# A helical minibinder on the basic face of an ArsR regulator

The surface covered by this 73-residue minibinder consisted of a helix rich in lysine and arginine, together with neighbouring strands and loops. It belonged to a bacterial DNA-binding transcriptional regulator of the ArsR family.

Target sequence: MFASTRTYTGYVIPQHPERHQIRLENVLTALGNPLRLKIVRTLAAGGEQACGTILDGVSKSTLTRHWKVLRDSGIIWQRPYGRENLLSLRREDLDARFPGLLDALLTAADVEQTESSPDASERQVTPTSAEATA

Starting binder sequence: PSEEELKEWEKFMDSVTEAFYDVLAKGNLSEEQAIELYNYFDKFIDLDFENLTESDIKLIEKLVSLIEKYKNQ

Predicted structure:
Amino acid sequence: MFASTRTYTGYVIPQHPERHQIRLENVLTALGNPLRLKIVRTLAAGGEQACGTILDGVSKSTLTRHWKVLRDSGIIWQRPYGRENLLSLRREDLDARFPGLLDALLTAADVEQTESSPDASERQVTPTSAEATA
Amino acid sequence: PSEEELKEWEKFMDSVTEAFYDVLAKGNLSEEQAIELYNYFDKFIDLDFENLTESDIKLIEKLVSLIEKYKNQ
Repeated sequence: MFASTRTYTGYVIPQHPERHQIRLENVLTALGNPLRLKIVRTLAAGGEQACGTILDGVSKSTLTRHWKVLRDSGIIWQRPYGRENLLSLRREDLDARFPGLLDALLTAADVEQTESSPDASERQVTPTSAEATA
Repeated sequence: PSEEELKEWEKFMDSVTEAFYDVLAKGNLSEEQAIELYNYFDKFIDLDFENLTESDIKLIEKLVSLIEKYKNQ
């Protein structure tokens, strides 16, 4: 029996940095990758999720390496649960360390996704007239 | 280092990772067994094929042996 509670989450495997050990440059480096940013956006939208539900089309070893980077930077919790890994954002820690940063990054990513360049159709430039080169 | 060896390493990494998750999914591990397996796997996933040390090779051997043991229990 597990009489354990939230305090029983002294499962230290795998290790996570404490809040005061979370460094801005590590967070920014970890989020400077499109796959890791997508993982974070997925967890922000859906809460704690099993690792197998997060991304399709990526090998398990590759996906595992990426969330390990997020875990070691302090962005996510990885909680072993029997046959699964449950992943969630460390939002409270990130907000305490860097007020507003996570939400600003998520908002910027959403804006970038929802807007195409309004001037893409005005990409002017007549092609150089045919030159006799192949 | 040949492209064939690097491809074989990548296949090996994926195979071990898949087997690791399959063993966890069976639900037949004690908490202590799951923690032990996770500790070895976490170090394994970061291994660099081009810079493997002797202790890295022993870690791989131990992880594989634990996976085989727990697959069959």

The binder's first helix lay against target Ser59, Lys60 and Ser61 and extended to target Arg83. Its second helix met target Thr64, Arg65, Lys68 and Arg71. Structures and outcomes alike were computed rather than measured, each effect coming from a comparison of predicted interfaces. Every variant carried two binder mutations and was built on, and compared with, the best design so far.

## The binder helices across the target helix

Introducing Leu24Gln and Asp46Tyr into the binder left its predicted affinity about unchanged. Asp46, on the second helix, had formed a salt bridge with target Lys68, whereas tyrosine rested against Lys68 and Arg65. Position 24, on the first helix, stayed marginal. The binder shifted and its Tyr38 gained a hydrogen bond to target Arg71, perhaps offsetting the lost charge pair. Neither mutation was kept.

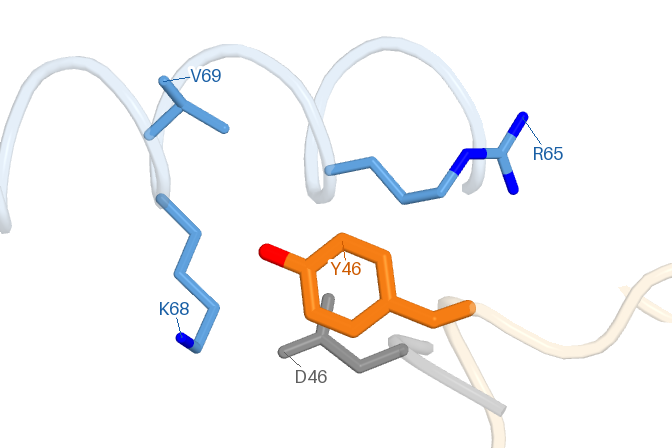
Asp46Tyr, with the old side chain in gray, the new in orange, and target Arg65, Lys68 and Val69 in blue. Dashes in these pictures mark polar contacts in a single prediction; some don't hold up in repeat predictions, and the text doesn't count them.

Predicted binding after Asp14Thr and Thr17Leu deteriorated sharply. On the first helix, Asp14 had hydrogen-bonded to target Ser59 and Ser61, and Thr17 had leaned on target Lys60 and Ser61. The variant could not be placed reliably, so its contacts were unknown. Losing a carboxylate well suited to serine hydroxyls was a plausible cause, although the leucine may have contributed.

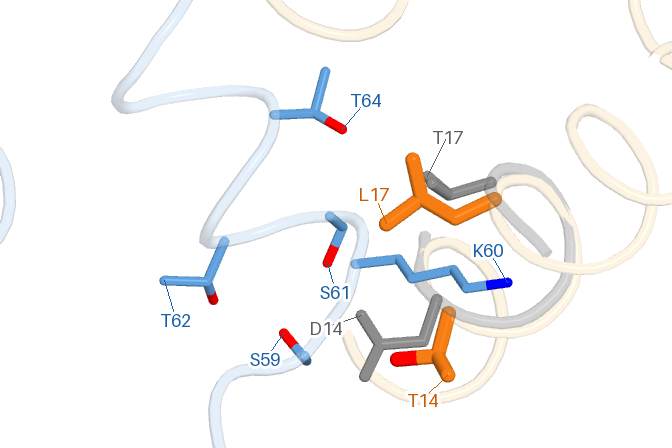
Asp14Thr and Thr17Leu, overlaid on the earlier pose, near target Ser59, Lys60, Ser61 and Thr64.

Tyr21Gln with Ile35Phe left the computed affinity far lower. Tyr21, on the first helix, had lain against target Lys60 and Trp67 and hydrogen-bonded to Thr64, while Ile35 on the second helix had no steady partner. No dependable arrangement emerged. Glutamine may have given up the ring's packing without supplying an interaction in exchange.

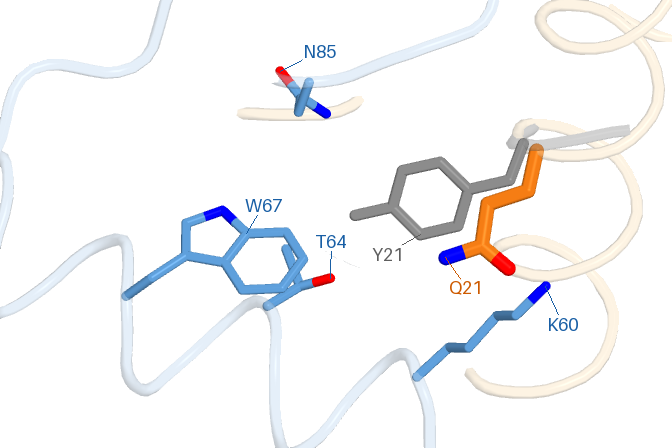
Tyr21Gln, overlaid on the earlier pose, among target Lys60, Thr64, Trp67 and Asn85.

Modelled binding strength for the Glu18Asp and Ala25Asp variant seemed level with the best design so far. On the first helix, the shorter acid at 18 kept the salt bridge to target Lys60, suggesting that charge mattered more than reach. Position 25 moved from target Arg83 to Gly82, and binder Tyr21 exchanged its contacts with target Lys60 and Thr64 for Asn85. The starting design stayed in place.

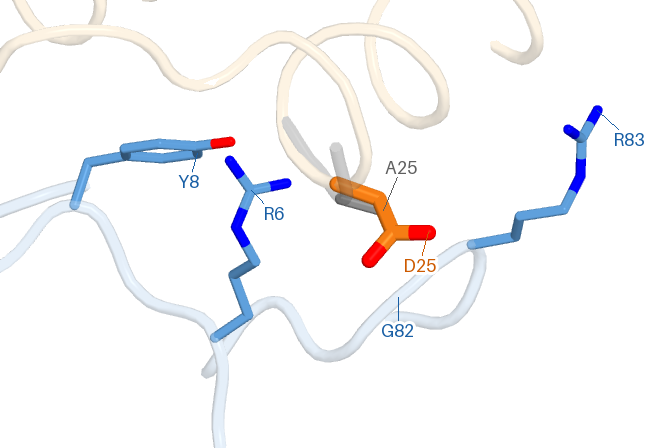
Ala25Asp near target Gly82 and Arg83, with the old binder overlaid on the new pose.

Introducing Thr17Trp and Tyr21Leu made little difference to the predicted affinity. Leucine only grazed target Arg83 and Asn85, but tryptophan lay against target Lys60 and hydrogen-bonded to Thr64, much as the tyrosine had. One aromatic residue may thus have stood in for another a helical turn away. The binder also shifted, losing some contacts elsewhere while its Glu10 formed hydrogen bonds to target Ser59 and Thr62. The pair was not retained.

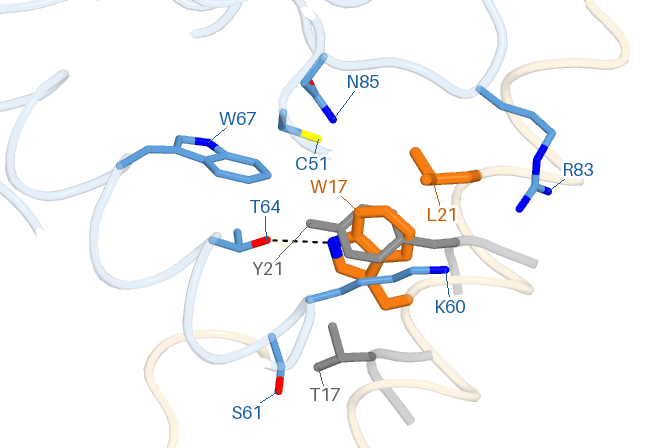
Thr17Trp and Tyr21Leu beside target Lys60, Thr64, Trp67, Arg83 and Asn85.

After Asp14Ala and Ala25Ser, modelled binding deteriorated greatly, and no trustworthy complex was obtained. Alanine could not reproduce the aspartate side chain's hydrogen bonds to target Ser59 and Ser61, and serine added polarity where binder Ala25 had touched target Arg83. A second large loss on replacing binder Asp14 pointed to that residue, though neither variant isolated it.

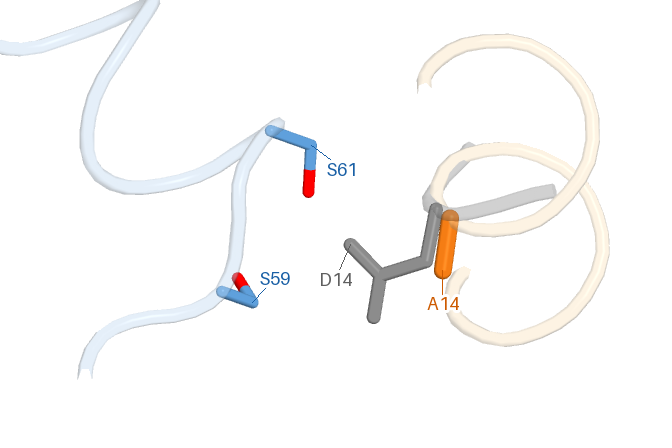
Asp14Ala, overlaid on the earlier pose, beside target Ser59 and Ser61.

## The rim and the second helix

Met13Trp with Glu31Met appeared to leave the predicted affinity much lower. Met13, on the first helix, had only brushed target Ser61 and Arg65, and Glu31, early in the second, had rested on target Tyr11. The variant had no reliable placement. A rigid indole might have crowded the target helix, but such light original contacts did not explain the size of the loss.

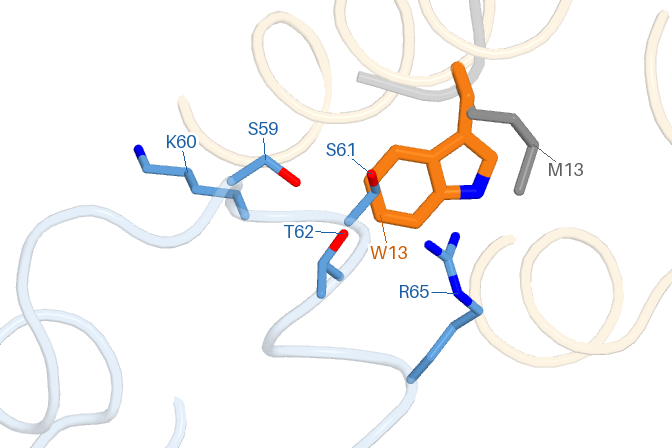
Met13Trp, overlaid on the earlier pose, near target Ser61, Thr62 and Arg65.

Computed binding strength with Gly27Pro and Ile35Phe was about that of the best design so far, which was kept. Proline in the binder's connecting loop gave up a faint contact with target Arg83, while phenylalanine reached target Tyr11 and Ile13. The added hydrophobic contact brought no net gain. Its tolerance here did suggest that Tyr21Gln had been the costly partner of Ile35Phe earlier.

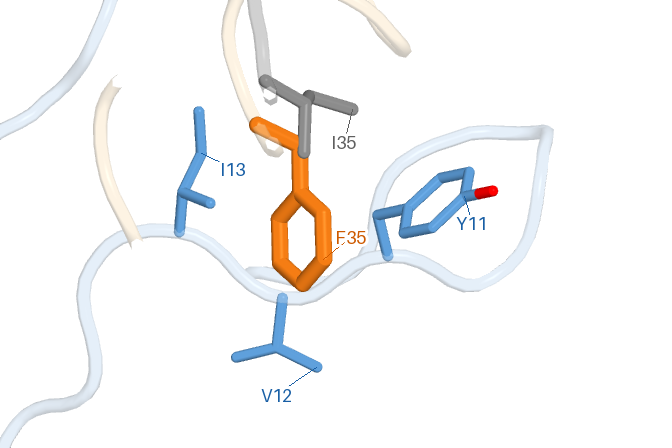
Ile35Phe beside target Tyr11, Val12 and Ile13.

Introducing Asn39Tyr and Phe41Tyr into the second helix left the expected affinity essentially unchanged. Position 39 had no steady target contact before or after, and the ring at 41 still lay on target Thr64, apparently indifferent to an added hydroxyl. Binder Asp22 gained a salt bridge to target Arg83, but the mutations were not carried forward.

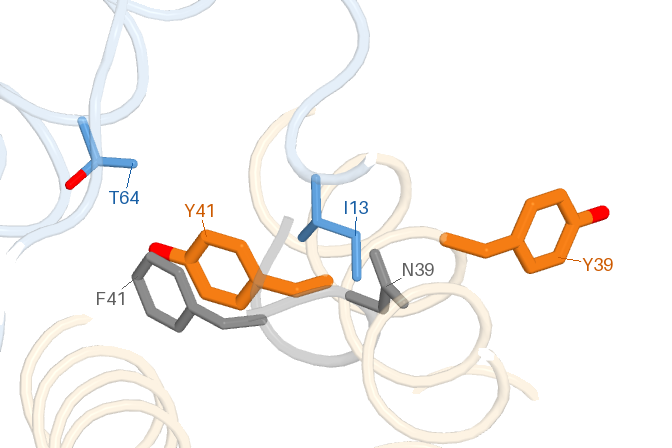
Asn39Tyr and Phe41Tyr, shown with target Ile13 and Thr64.

Predicted binding after Glu18Leu and Ile35Met deteriorated, and the binder's position became uncertain. Leucine could in principle pack along target Lys60, but could not pair with its charge as glutamate had. Since binder Ile35 had made no steady contact, the missing salt bridge was the likelier explanation.

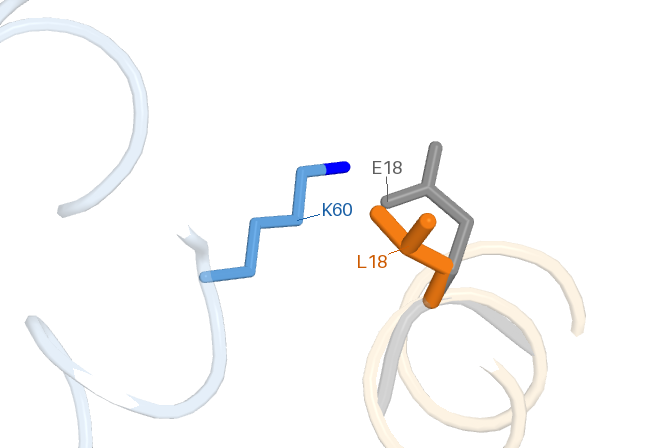
Glu18Leu, overlaid on the earlier pose, beside target Lys60.

Ile35Val with Asp42Gln seemed to leave the computed affinity where it was. Asp42, on the second helix, had touched target Lys68 and formed a salt bridge with Arg71. Glutamine instead met target Thr29 in a different binding arrangement, with position 35 still out of contact. The tie therefore said little about whether the original site could spare the acid, and the variant was set aside.

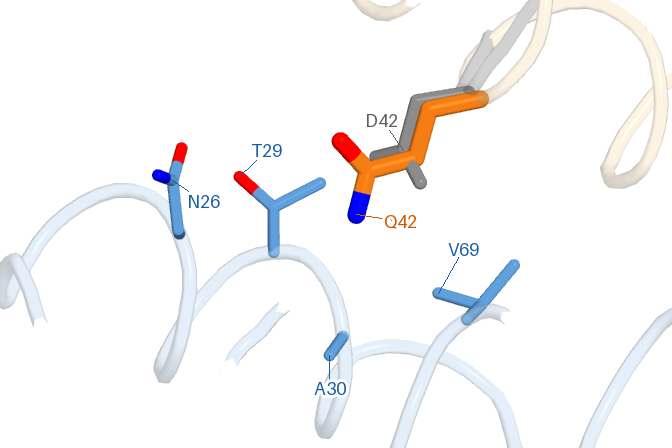
Asp42Gln near target Asn26, Thr29 and Ala30, with the old binder overlaid on the new pose.

Predicted binding strength for the Tyr21Phe and Phe41Met variant was level with the best design so far. Phenylalanine preserved the packing on target Lys60 and Trp67 without the hydrogen bond to Thr64. Methionine lost the contact with target Thr64, and binder Ile45 drew away from target Lys68. Neither interaction with the threonine seemed essential, but nothing was gained or kept.

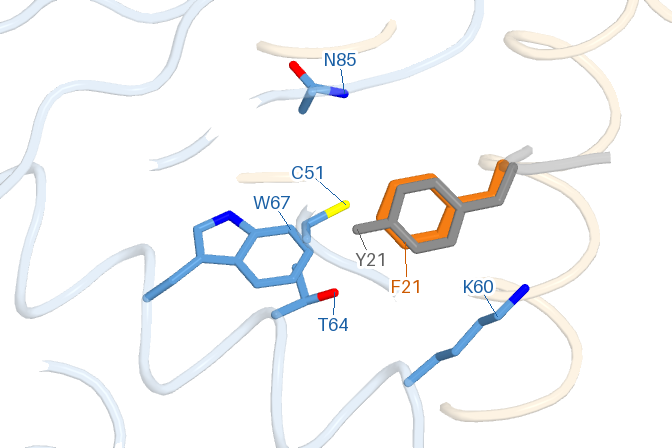
Tyr21Phe among target Lys60, Thr64, Trp67 and Asn85.

Introducing Glu18Lys and Ile45Val greatly decreased the predicted affinity and left the complex poorly defined. Lysine put a positive charge where an acid had paired with target Lys60. Valine shortened a second-helix side chain that had nestled among target Ser61, Thr64, Arg65 and Lys68. Repulsion, looser packing or both could have been responsible.

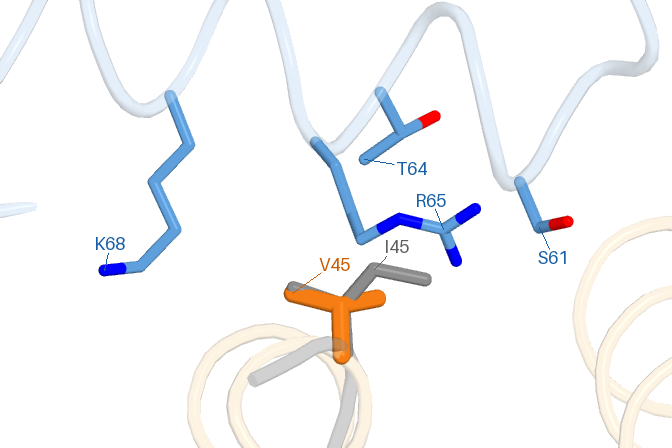
Ile45Val, overlaid on the earlier pose, among target Ser61, Thr64, Arg65 and Lys68.

Modelled binding after Gly27Ala and Glu31Asp remained comparable. The loop position lost its slight touch on target Arg83, and the shorter acid left target Tyr11 to skim Ser4 and Arg6. Binder Lys26 came near the like charge of target Arg83. These peripheral contacts seemed to count for little overall, and neither mutation was adopted.

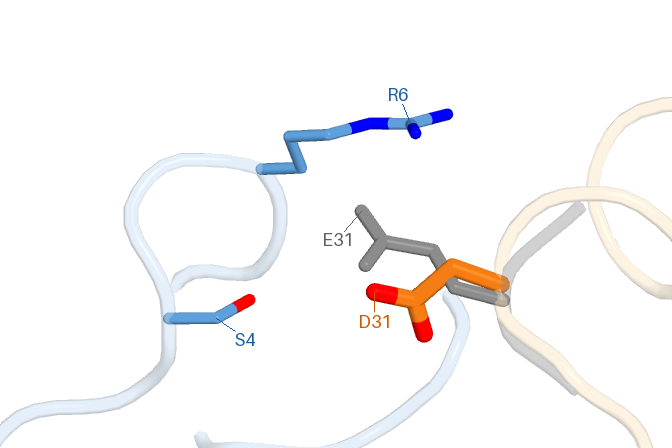
Glu31Asp near target Ser4 and Arg6, with the old binder overlaid on the new pose.

Glu18Lys with Phe41Trp left the expected affinity far lower, with no credible placement of the binder. Tryptophan enlarged the ring that had rested on target Thr64, so crowding was possible. However, position 41 had accepted tyrosine and methionine, whereas every variant lacking an acid at 18 had fared poorly. The charge reversal opposite target Lys60 was the stronger suspect.

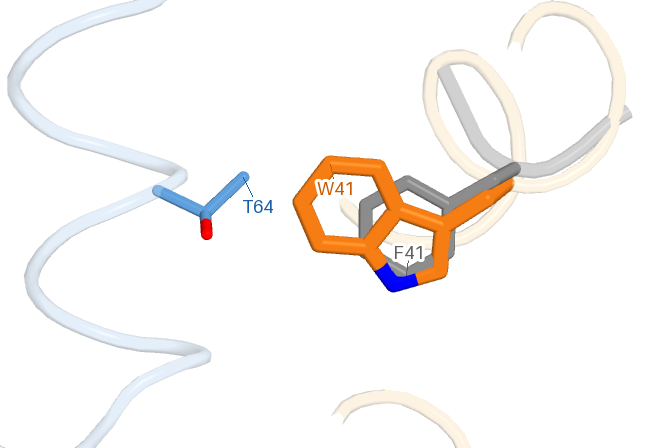
Phe41Trp, overlaid on the earlier pose, beside target Thr64.

## The first helix, from target Ser59 to Arg83

Predicted binding strength for the Glu10Gln and Ser30Thr variant was higher than for the best design so far. Glu10 had lacked a steady partner, but in a shifted pose glutamine hydrogen-bonded to target Ser59, Ser61 and Thr62. An amide both donates and accepts hydrogen bonds, which may have suited this cluster of hydroxyls. Loop position 30 stayed out of contact, although an indirect contribution could not be excluded. Both mutations were carried forward.

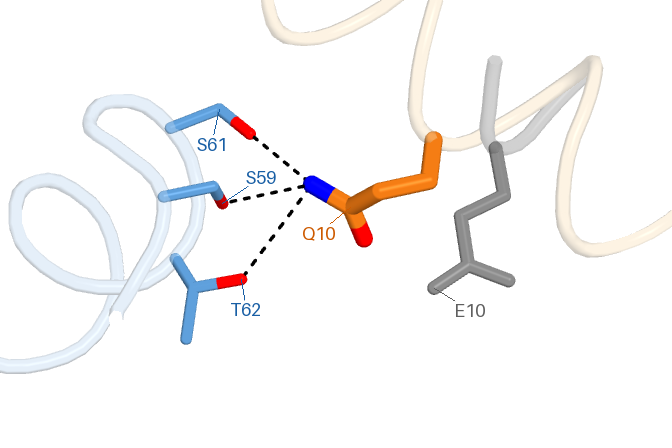
Glu10Gln beside target Ser59, Ser61 and Thr62.

Introducing Asp22Gln and Ala34Ile into this new design sharply decreased its computed affinity. Binder Asp22 had formed a salt bridge with target Arg83, which a neutral amide could not maintain. Ala34, on the second helix, had no steady target contact, but a bulky replacement might have disturbed the fit. With no reliable structure, the two explanations could not be separated, and the pair was dropped.

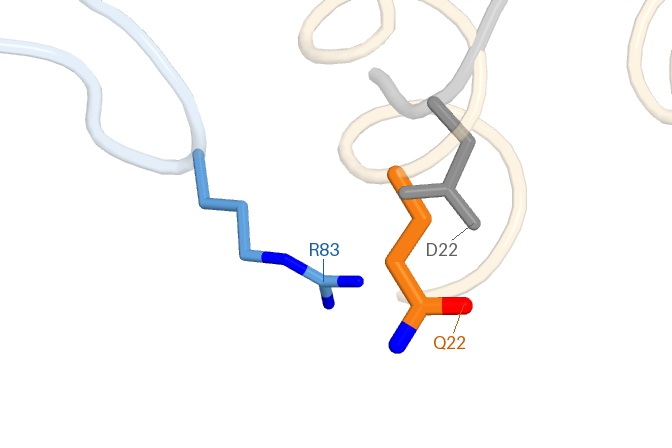
Asp22Gln beside target Arg83.

Predicted binding after Tyr21Glu and Ala34Gly improved. The tyrosine's contacts with target Lys60, Trp67 and Thr64 gave way to a salt bridge with Lys60 and a hydrogen bond to Asn85. Charge may explain why glutamate fared better than the similarly sized glutamine, although the backgrounds differed. Binder Gly34 grazed target Val12, and binder Tyr38 now settled against that valine, perhaps helped by the freed space. Binder Asp14 lost its bond to target Ser59, and binder Thr17 its contact with target Ser61. Both mutations were retained.

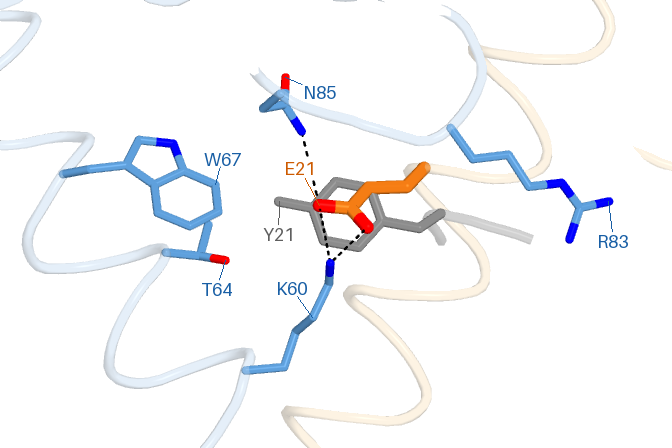
Tyr21Glu among target Lys60, Thr64, Trp67, Arg83 and Asn85.

Thr17Val with Glu31Arg seemed to leave the modelled affinity higher. Threonine had by then been lying against target Lys60 and Thr64, whereas valine lay against Lys60 and Ser61. Similar in shape but nonpolar, it may have better matched the lysine's hydrocarbon stem. Binder Glu31 had only skimmed target Ala3, Ser4 and Thr5, and arginine made no steady contact, leaving its share of the gain unexplained. Both mutations were kept.

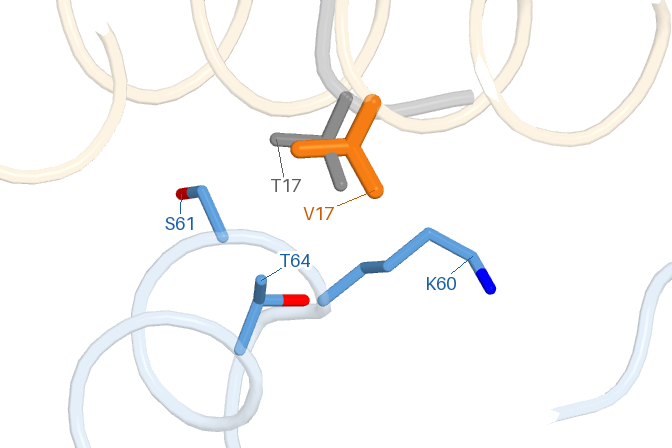
Thr17Val beside target Lys60, Ser61 and Thr64.

## The interface as a whole

The best design overall combined Glu10Gln, Thr17Val, Tyr21Glu, Ser30Thr, Glu31Arg and Ala34Gly. Its predicted binding was far better than that of the starting design, and its interface was modelled with confidence.

Final binder sequence: PSEEELKEWQKFMDSVVEAFEDVLAKGNLTREQGIELYNYFDKFIDLDFENLTESDIKLIEKLVSLIEKYKNQ

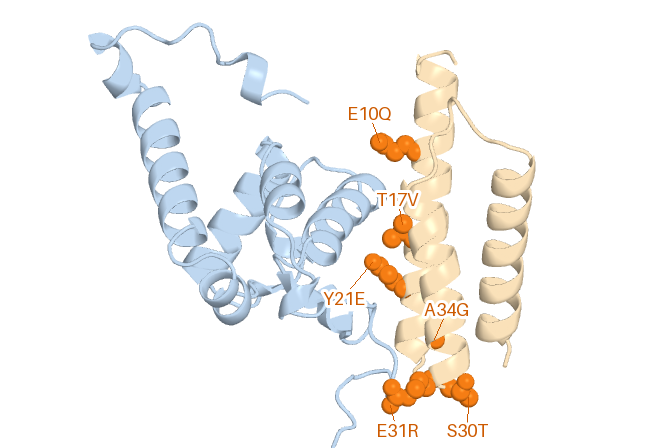
The final complex, with the target in pale blue, the binder in pale orange and side chains that differ from the start as orange spheres.

The predictions favored an acidic binder face matched to the target's positive charges. In the final complex, binder Glu21 paired with target Lys60, binder Glu18 and Asp22 with target Arg83, binder Asp42 with target Arg71, and binder Asp46 with target Lys68. Either acid served at 18, and the one at 46 appeared replaceable. The target's hydroxyl cluster of Ser59, Ser61 and Thr62 was best met by hydrogen-bonding side chains, glutamine at binder position 10 and aspartate at 14.

Between these polar contacts, the predictions favored modest nonpolar packing: binder Val17 against target Lys60 and Ser61, binder Ile45 and the more adaptable Phe41 around target Thr64, and binder Tyr38 on target Val12 and Pro14, with a small residue at 34. Extra aromatic bulk at the rim offered no evident benefit.

The predictions disfavored variants that removed the acid at binder position 14, 18 or 22, including both that placed lysine at 18. Glutamine at 21, valine at 45, leucine at 17, tryptophan at 13 and isoleucine at 34 also accompanied large losses. Because mutations always came in pairs, these assignments remained inferences, best supported by the repeated results at positions 14 and 18.